Annotated walk-through of a minibinder against the ribonuclease P protein component

The surface covered by this binder belongs to the ribonuclease P protein component from a Bacillota bacterium, the protein partner of an RNA enzyme that matures transfer RNA. The covered patch is crowded with arginines and lysines, but aromatic rings and small, nearly neutral stretches lie between them. A binder therefore has to answer positive charge in some places and offer nonpolar surface in others.

Target sequence: MVKKENRLRRRNDFTRVYKKGKSYANKYLVVYVLPNGRAVDRFGFSVGKRVGKAVTRNRMRRRLREICRLHVGLLTPGYDIVVIPRNPALEVDYDTIKRALRHLFHKAGIFRNNQ

Starting binder, 85 residues: MSEAEKKIDALLKLAEREGKFSYEIKRALGKVAMDLLDEKGLSPEETEAIFKKVFSKFGWNALLAFTEDPNGKDITLIHPFPDNQ

Here is the predicted structure of the unmutated complex.
Amino acid sequence: MVKKENRLRRRNDFTRVYKKGKSYANKYLVVYVLPNGRAVDRFGFSVGKRVGKAVTRNRMRRRLREICRLHVGLLTPGYDIVVIPRNPALEVDYDTIKRALRHLFHKAGIFRNNQ
Amino acid sequence: MSEAEKKIDALLKLAEREGKFSYEIKRALGKVAMDLLDEKGLSPEETEAIFKKVFSKFGWNALLAFTEDPNGKDITLIHPFPDNQ
Repeated sequence: MVKKENRLRRRNDFTRVYKKGKSYANKYLVVYVLPNGRAVDRFGFSVGKRVGKAVTRNRMRRRLREICRLHVGLLTPGYDIVVIPRNPALEVDYDTIKRALRHLFHKAGIFRNNQ
Repeated sequence: MSEAEKKIDALLKLAEREGKFSYEIKRALGKVAMDLLDEKGLSPEETEAIFKKVFSKFGWNALLAFTEDPNGKDITLIHPFPDNQ
């Protein structure tokens, strides 16, 4: 479970990220990244009803939450990050989704360095 | 071109003239996608293919993604550049 301080929850915050953030995408996922001016990263998960049935959408949210939870300490703080699965993501396993999300974190340049 | 393709084309000409994909243009593109899905009964893959066809004429690419909006309607998010392999 992503801690409360690392959760993006308000619809207005999601809208701000969509309006002002930079997007990065691959076959499986779209990620929006926006500097937030805070000391922590915040993760939002947006899974539209057309991605699948409620059970399938909830499972995908859980997978994405777990991957992000494990990355909280590995990413540069100070970003609002919205993760959006695309339909092909429903057909692949957890490890494939994890690699796809890490790929977008690299494209966005938000991994911490040792400096 | 179909009616949907003409709408996409007009929105891309607007984005080209503005030099960016504003949120308003992305939302309008999303509404075209929703009409194809709901009114024409196309699959997400078929809908994305139509967008890719029209975007390619401008040297751009398109990816379809579904989000939630405050009113429970899906929003299409279009990524307009080729780095979406």

On the target, the positive charge came from residues such as R11, K19, K49, R50, R61 and R86, the rings from F14, Y18, Y24 and Y32, and the quieter stretch from S23, A25, N26 and V30. The starting binder met this patch with its second and third helices, a strand (residues 63 to 67), the loop after it, and a second strand. Binder D38 paired its charge with target R50, binder E48 with target R86, and binder E68 with target R61, while binder F66 lay against target R50, V51 and N87. All structures and binding outcomes here were calculated; none was measured.

The first variant carried L to Y at position 63, on the binder's first strand. The leucine had rested against target R86. The replacement was predicted to be neutral, so L63 stayed in the best design so far. The tyrosine kept R86 and added target A25 and N26, and binder F81 gained a contact with target S23. Those additions do not explain why the predicted binding failed to rise.

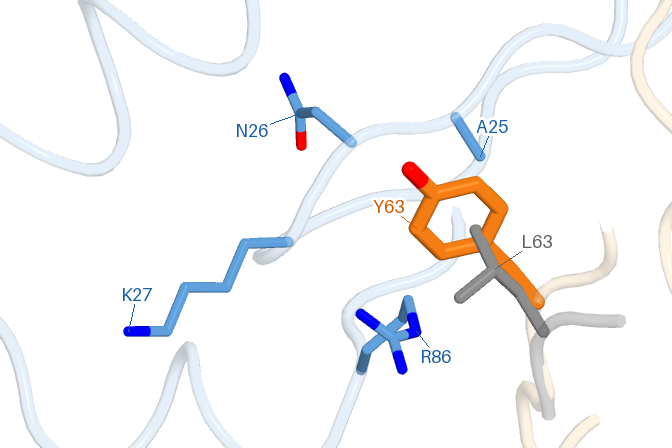
L to Y at position 63, with the old side chain in gray, the new one in orange and target residues A25, N26, K27 and R86 in blue. Here and below, any dashes link polar atoms that lie close in one sampled model; the text follows the consensus of the predictions, so the two can differ.

The next variant combined K to S at position 57 with A to L at position 65. K57, on the third helix, had no steady contact with the target, and A65, on the first strand, made only slight contact with target V30, I84 and R86. The pair underperformed in silico and was dropped. S57 still touched nothing, while L65 lay against V30. Binder L64 lost its backbone hydrogen bond to target R86, and binder F66 lost N87. The bulkier leucine may have disturbed its neighbors, though this pair alone cannot assign the blame.

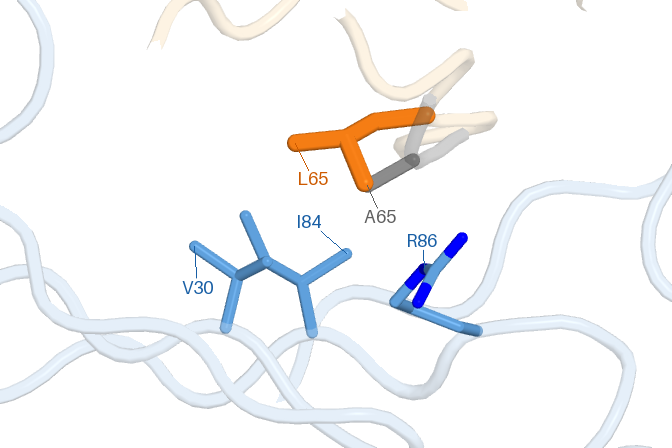
A to L at position 65, near target residues V30, I84 and R86.

P to F at position 70 came next, in the loop after the first strand. The proline had touched target R11 and formed a backbone hydrogen bond to it. Computed binding went down sharply, and P70 was kept. The model gave no pose reliable enough to read new contacts from; a likely reason is that a large ring did not fit where a compact proline had sat.

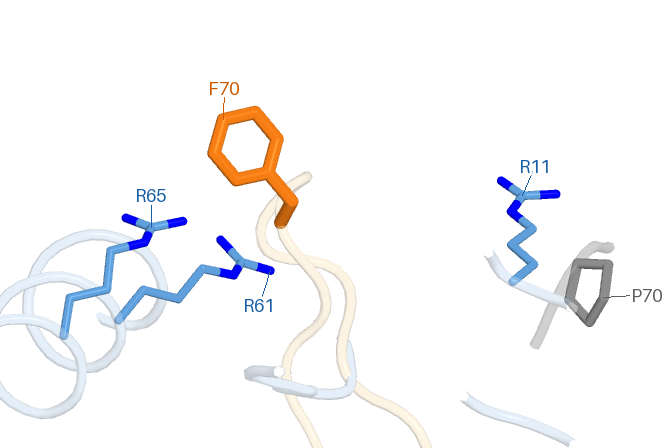
P to F at position 70, laid onto the earlier design's pose, with target residues R11, R61 and R65.

The following variant had I to R at position 75, on the second strand, where the isoleucine had no steady contact with the target. It came out ahead in the prediction, and R75 was carried forward. The arginine touched nothing steadily either, though binder H79 now reached target Y24 and A25. The contacts do not show how R75 would have caused this.

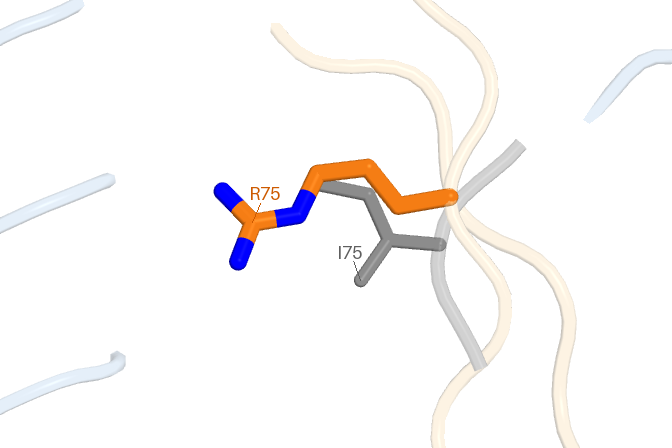
I to R at position 75, where no target residue is close enough to be drawn.

With R75 in place, T was changed to A at position 67. The threonine had lain against target I84. This replacement was computed to be strongly unfavorable, and T67 stayed. Alanine is smaller and lacks the hydroxyl, but without a dependable pose the cause remains open.

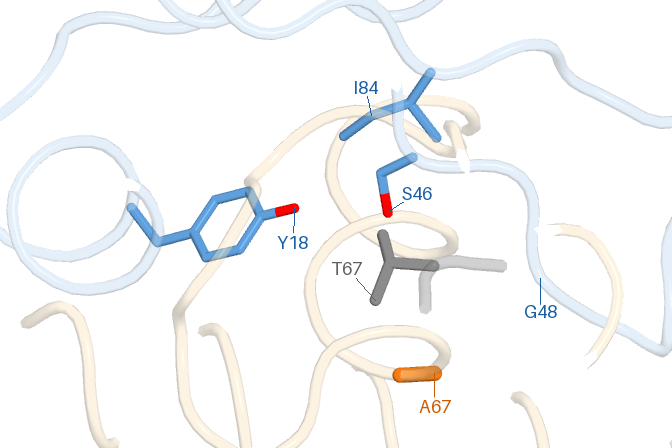
T to A at position 67, laid onto the earlier design's pose, with target residues Y18, S46, G48 and I84.

A to L at position 65 was then tried by itself, again replacing a small residue in slight contact with target V30, I84 and R86. It fell far behind in the prediction, and A65 remained. The leucine touched V30 and I84, and binder P70 gained target R10. However, L64 again lost its backbone bond to R86, F66 again lost N87, and binder L77 lost target Y32. Added bulk on this strand probably cost more than it gained.

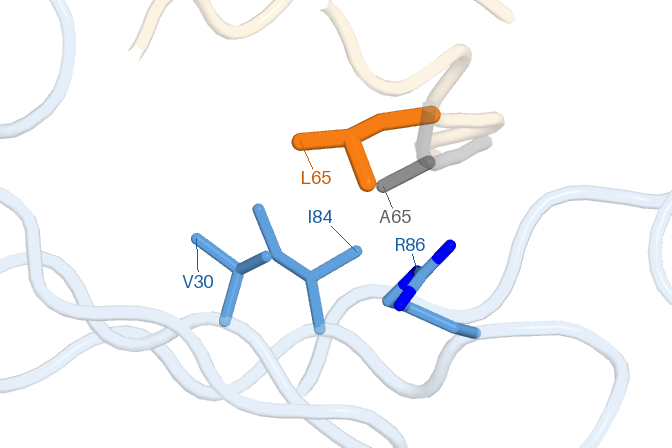
A to L at position 65 as a single replacement, near target residues V30, I84 and R86.

Another pair joined L to H at position 63 with L to M at position 77. L63 had touched target R86, and L77, on the second strand, had touched target Y32. Together they were predicted to be highly deleterious, and both leucines were kept. H63 met A25 and R86 and hydrogen-bonded to R86, M77 moved from Y32 to target Y18, and binder H79 gained V30. These contacts do not account for the drop, and the two replacements cannot be separated.

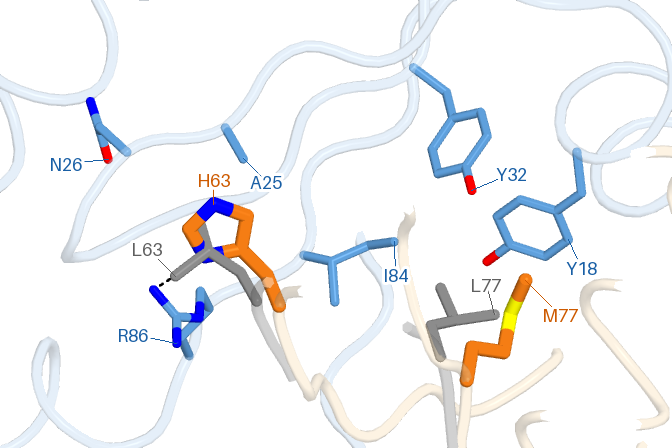
L to H at position 63 and L to M at position 77, near target residues Y18, A25, N26, Y32, I84 and R86.

Two tryptophans followed, Y to W at position 23 and E to W at position 68. Y23, on the second helix, had rested against target Y18 and K19. E68, in the loop, had paired its charge with target R61 and made a backbone hydrogen bond to target S46. The variant came out behind in the prediction, so neither was adopted. W23 kept both of its contacts. W68 kept the backbone bond and gained F14 and S46, but no longer had a charge for R61, which probably hurt.

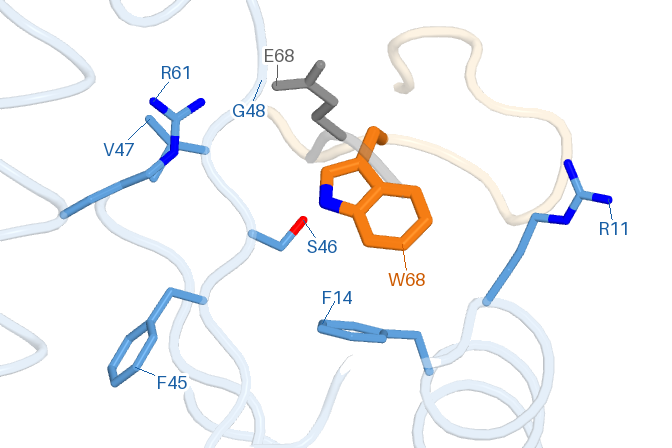
E to W at position 68, near target residues R11, F14, F45, S46, V47, G48 and R61.

H to N at position 79 changed a second-strand residue that had hydrogen-bonded to target S23 and lain against S23, Y24 and A25. Computed binding dropped a long way, and H79 was retained. No trustworthy pose emerged. Asparagine is polar too, but it lacks histidine's ring, and that lost surface may have mattered.

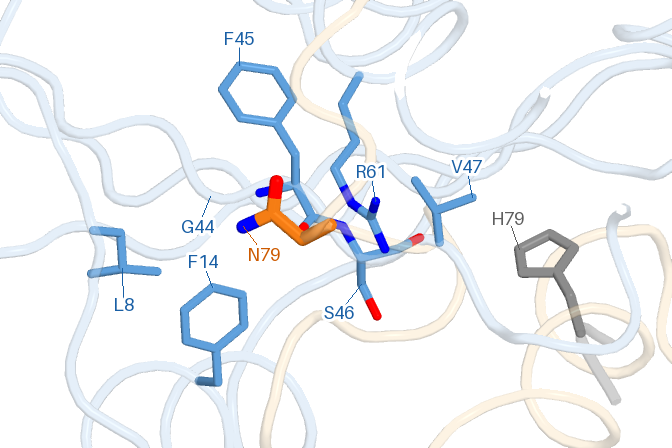
H to N at position 79, laid onto the earlier design's pose, with target residues L8, F14, G44, F45, S46, V47 and R61.

E to D at position 48 preserved the negative charge on the third helix but shortened the side chain. The glutamate had formed a salt bridge with target R86. The variant heavily underperformed in silico, leaving E48 in place. The pose was too uncertain to interpret, though the shorter aspartate may not have reached R86 well.

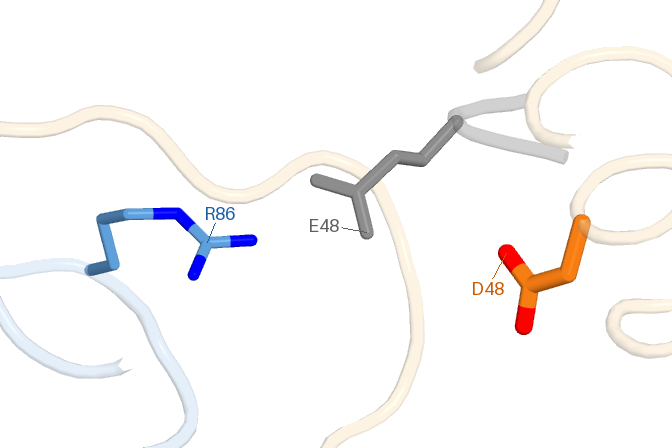
E to D at position 48, laid onto the earlier design's pose, with target residue R86.

In the loop, E to A at position 68 was paired with P to Y at position 70. E68 had its salt bridge with target R61 and its backbone bond to S46, while P70 lay against target R11 and F14. The double replacement was computed to be very unfavorable, and both original residues stayed. There were no reliable contacts to examine. Losing a negative charge and adding a large ring are both plausible causes, and this variant cannot divide them.

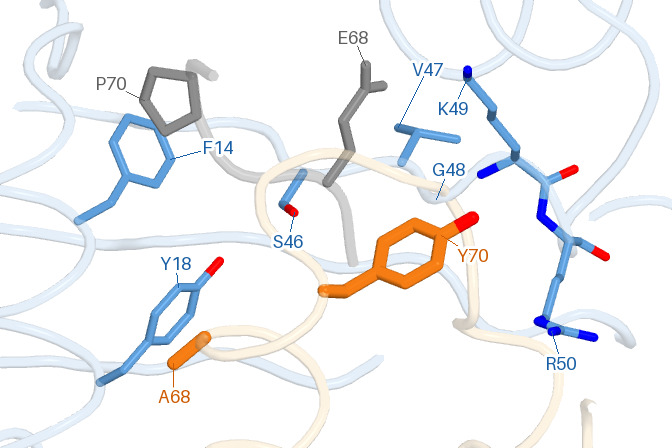
E to A at position 68 and P to Y at position 70, laid onto the earlier design's pose, with target residues F14, Y18, S46, V47, G48, K49 and R50.

L to Y at position 63 and T to A at position 67 then appeared together. L63 had touched target R86 and T67 had touched target I84. The pair outperformed the best design so far in silico, and both were carried forward. Y63 met A25, N26, K27 and R86, A67 kept I84, and binder R75 gained a hydrogen bond to target T15 and a contact with Y18. The broad tyrosine ring may have helped, but earlier it was neutral alone and T67A alone was poor, so the credit belongs to the combination.

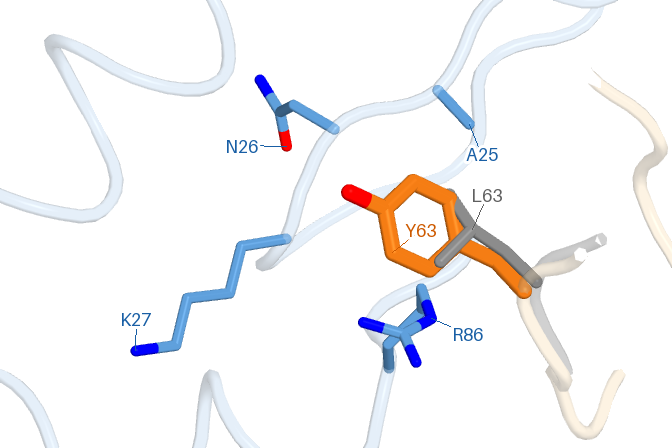
L to Y at position 63, near target residues A25, N26, K27 and R86.

D to V at position 69 replaced a charged loop residue that had lain against target R11. It was predicted to be beneficial, and V69 joined the best design so far. The valine touched R11 and also Y18. Binder E68 gained a backbone bond to Y18 and contact with S46, while D74 lost its packing against K49 and R75 its bond to T15. A nonpolar side chain probably suited the tyrosine ring.

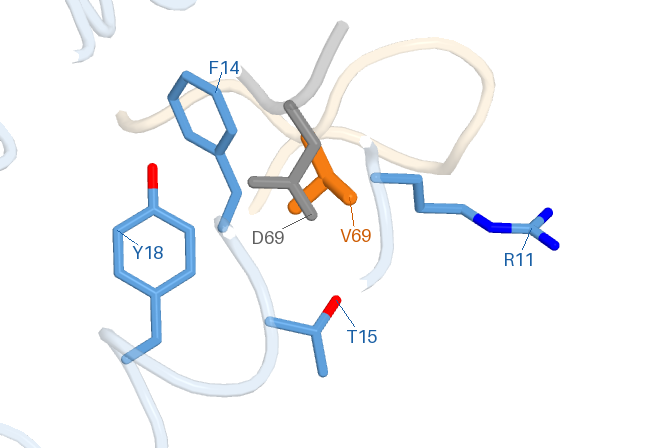
D to V at position 69, near target residues R11, F14, T15 and Y18.

The next pair was E to L at position 68 and R to Y at position 75. E68 had its salt bridge with target R61, backbone bonds to Y18 and S46, and contact with S46; R75 rested against Y18. Computed binding fell steeply, and both were rejected. L68 kept only the backbone bond to S46, and Y75 had no steady contact. Binder F81 gained S23, but Y63 lost K27, D74 lost its side-chain hydrogen bond to the backbone of K49, and H79 lost its bond to S23. The missing charge opposite R61 is a likely contributor, though the pair hides its share.

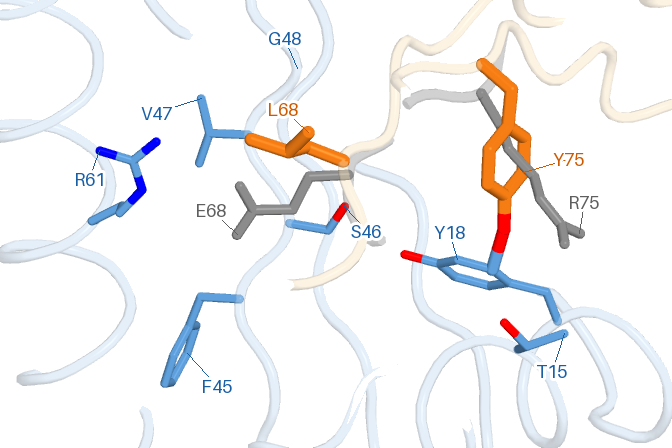
E to L at position 68 and R to Y at position 75, near target residues T15, Y18, F45, S46, V47, G48 and R61.

P to W at position 70 put the largest natural side chain where proline had touched target R11 and F14. It was predicted to be strongly deleterious, and P70 stayed once more. No new contacts could be read with confidence, but excess size is again a reasonable suspicion.

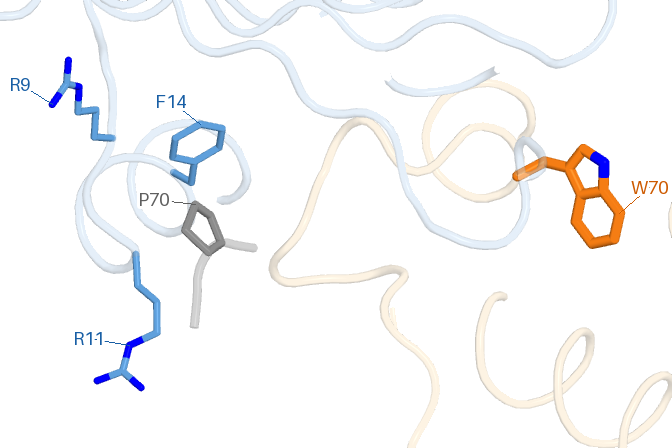
P to W at position 70, laid onto the earlier design's pose, with target residues R9, R11 and F14.

A to T at position 67 restored the original residue, now beside Y63 and V69. The alanine had touched target Y18 and I84. The variant came out behind in the prediction, so A67 remained. T67 held I84 but lost Y18; V69 gained F14, D74 regained K49, and H79 lost Y24. In this setting, the small nonpolar alanine may have sat better beside Y18.

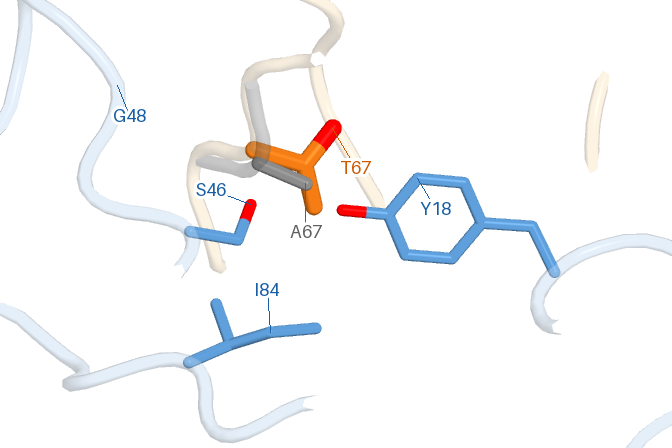
A to T at position 67, near target residues Y18, S46, G48 and I84.

Finally, R to N at position 75 replaced the arginine resting against target Y18. This was computed to be markedly unfavorable, and R75 was kept. N75 touched nothing steadily, probably because it is shorter. Around it, M34 gained R50 while L37 lost it, H79 gained V30 and a hydrogen bond to Y32 but lost its packing against S23, and Y63 lost K27.

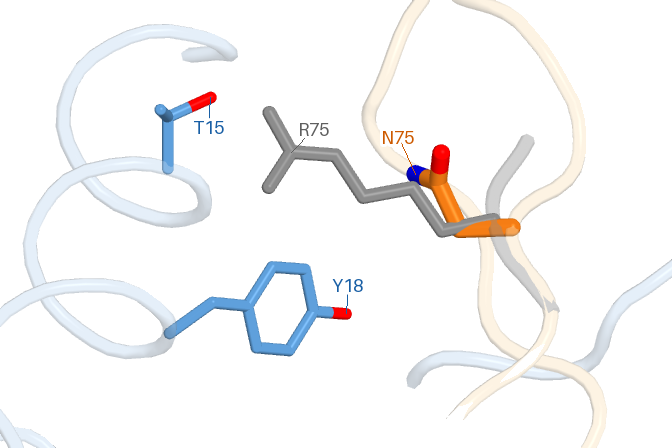
R to N at position 75, near target residues T15 and Y18.

The overall best was the design carrying Y63, A67, V69 and R75, predicted to bind far better than the starting binder.

Final binder sequence: MSEAEKKIDALLKLAEREGKFSYEIKRALGKVAMDLLDEKGLSPEETEAIFKKVFSKFGWNAYLAFAEVPNGKDRTLIHPFPDNQ

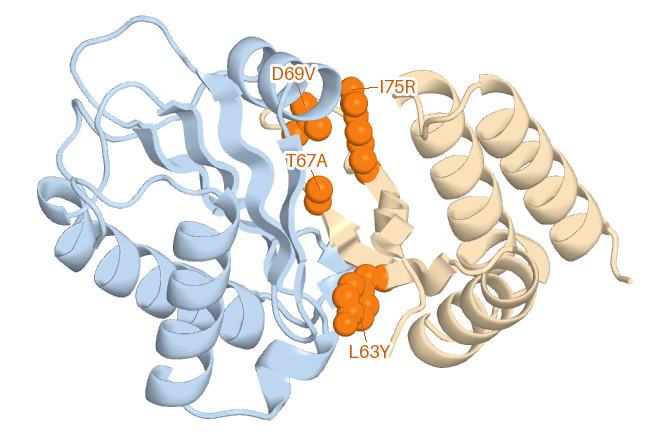
The whole final complex, with the target in pale blue, the binder in pale orange and the side chains that differ from the start as orange spheres.

Taken together, the predictions favor a binder that meets this target's positive charge with well-placed acids. Position 48 wants glutamate opposite R86, since even aspartate fared badly. Position 68 also appears to want glutamate opposite R61: every variant without it fell, though always alongside another replacement. Position 79 favors histidine beside S23, Y24 and A25. Position 70 favors compact proline near R11 and F14, and phenylalanine and tryptophan each failed there alone. Position 65 should stay small. Valine at 69 suits the ground between R11 and Y18, and arginine at 75 is favored over isoleucine and asparagine, although its first gain came without a contact to explain it. Positions 63 and 67 are best judged together: tyrosine at 63 offers a broad ring to A25, N26, K27 and R86, and alanine at 67 was favored only with that tyrosine present. What to avoid is bulk at 65 or 70, and the loss or shortening of the acids that face arginines.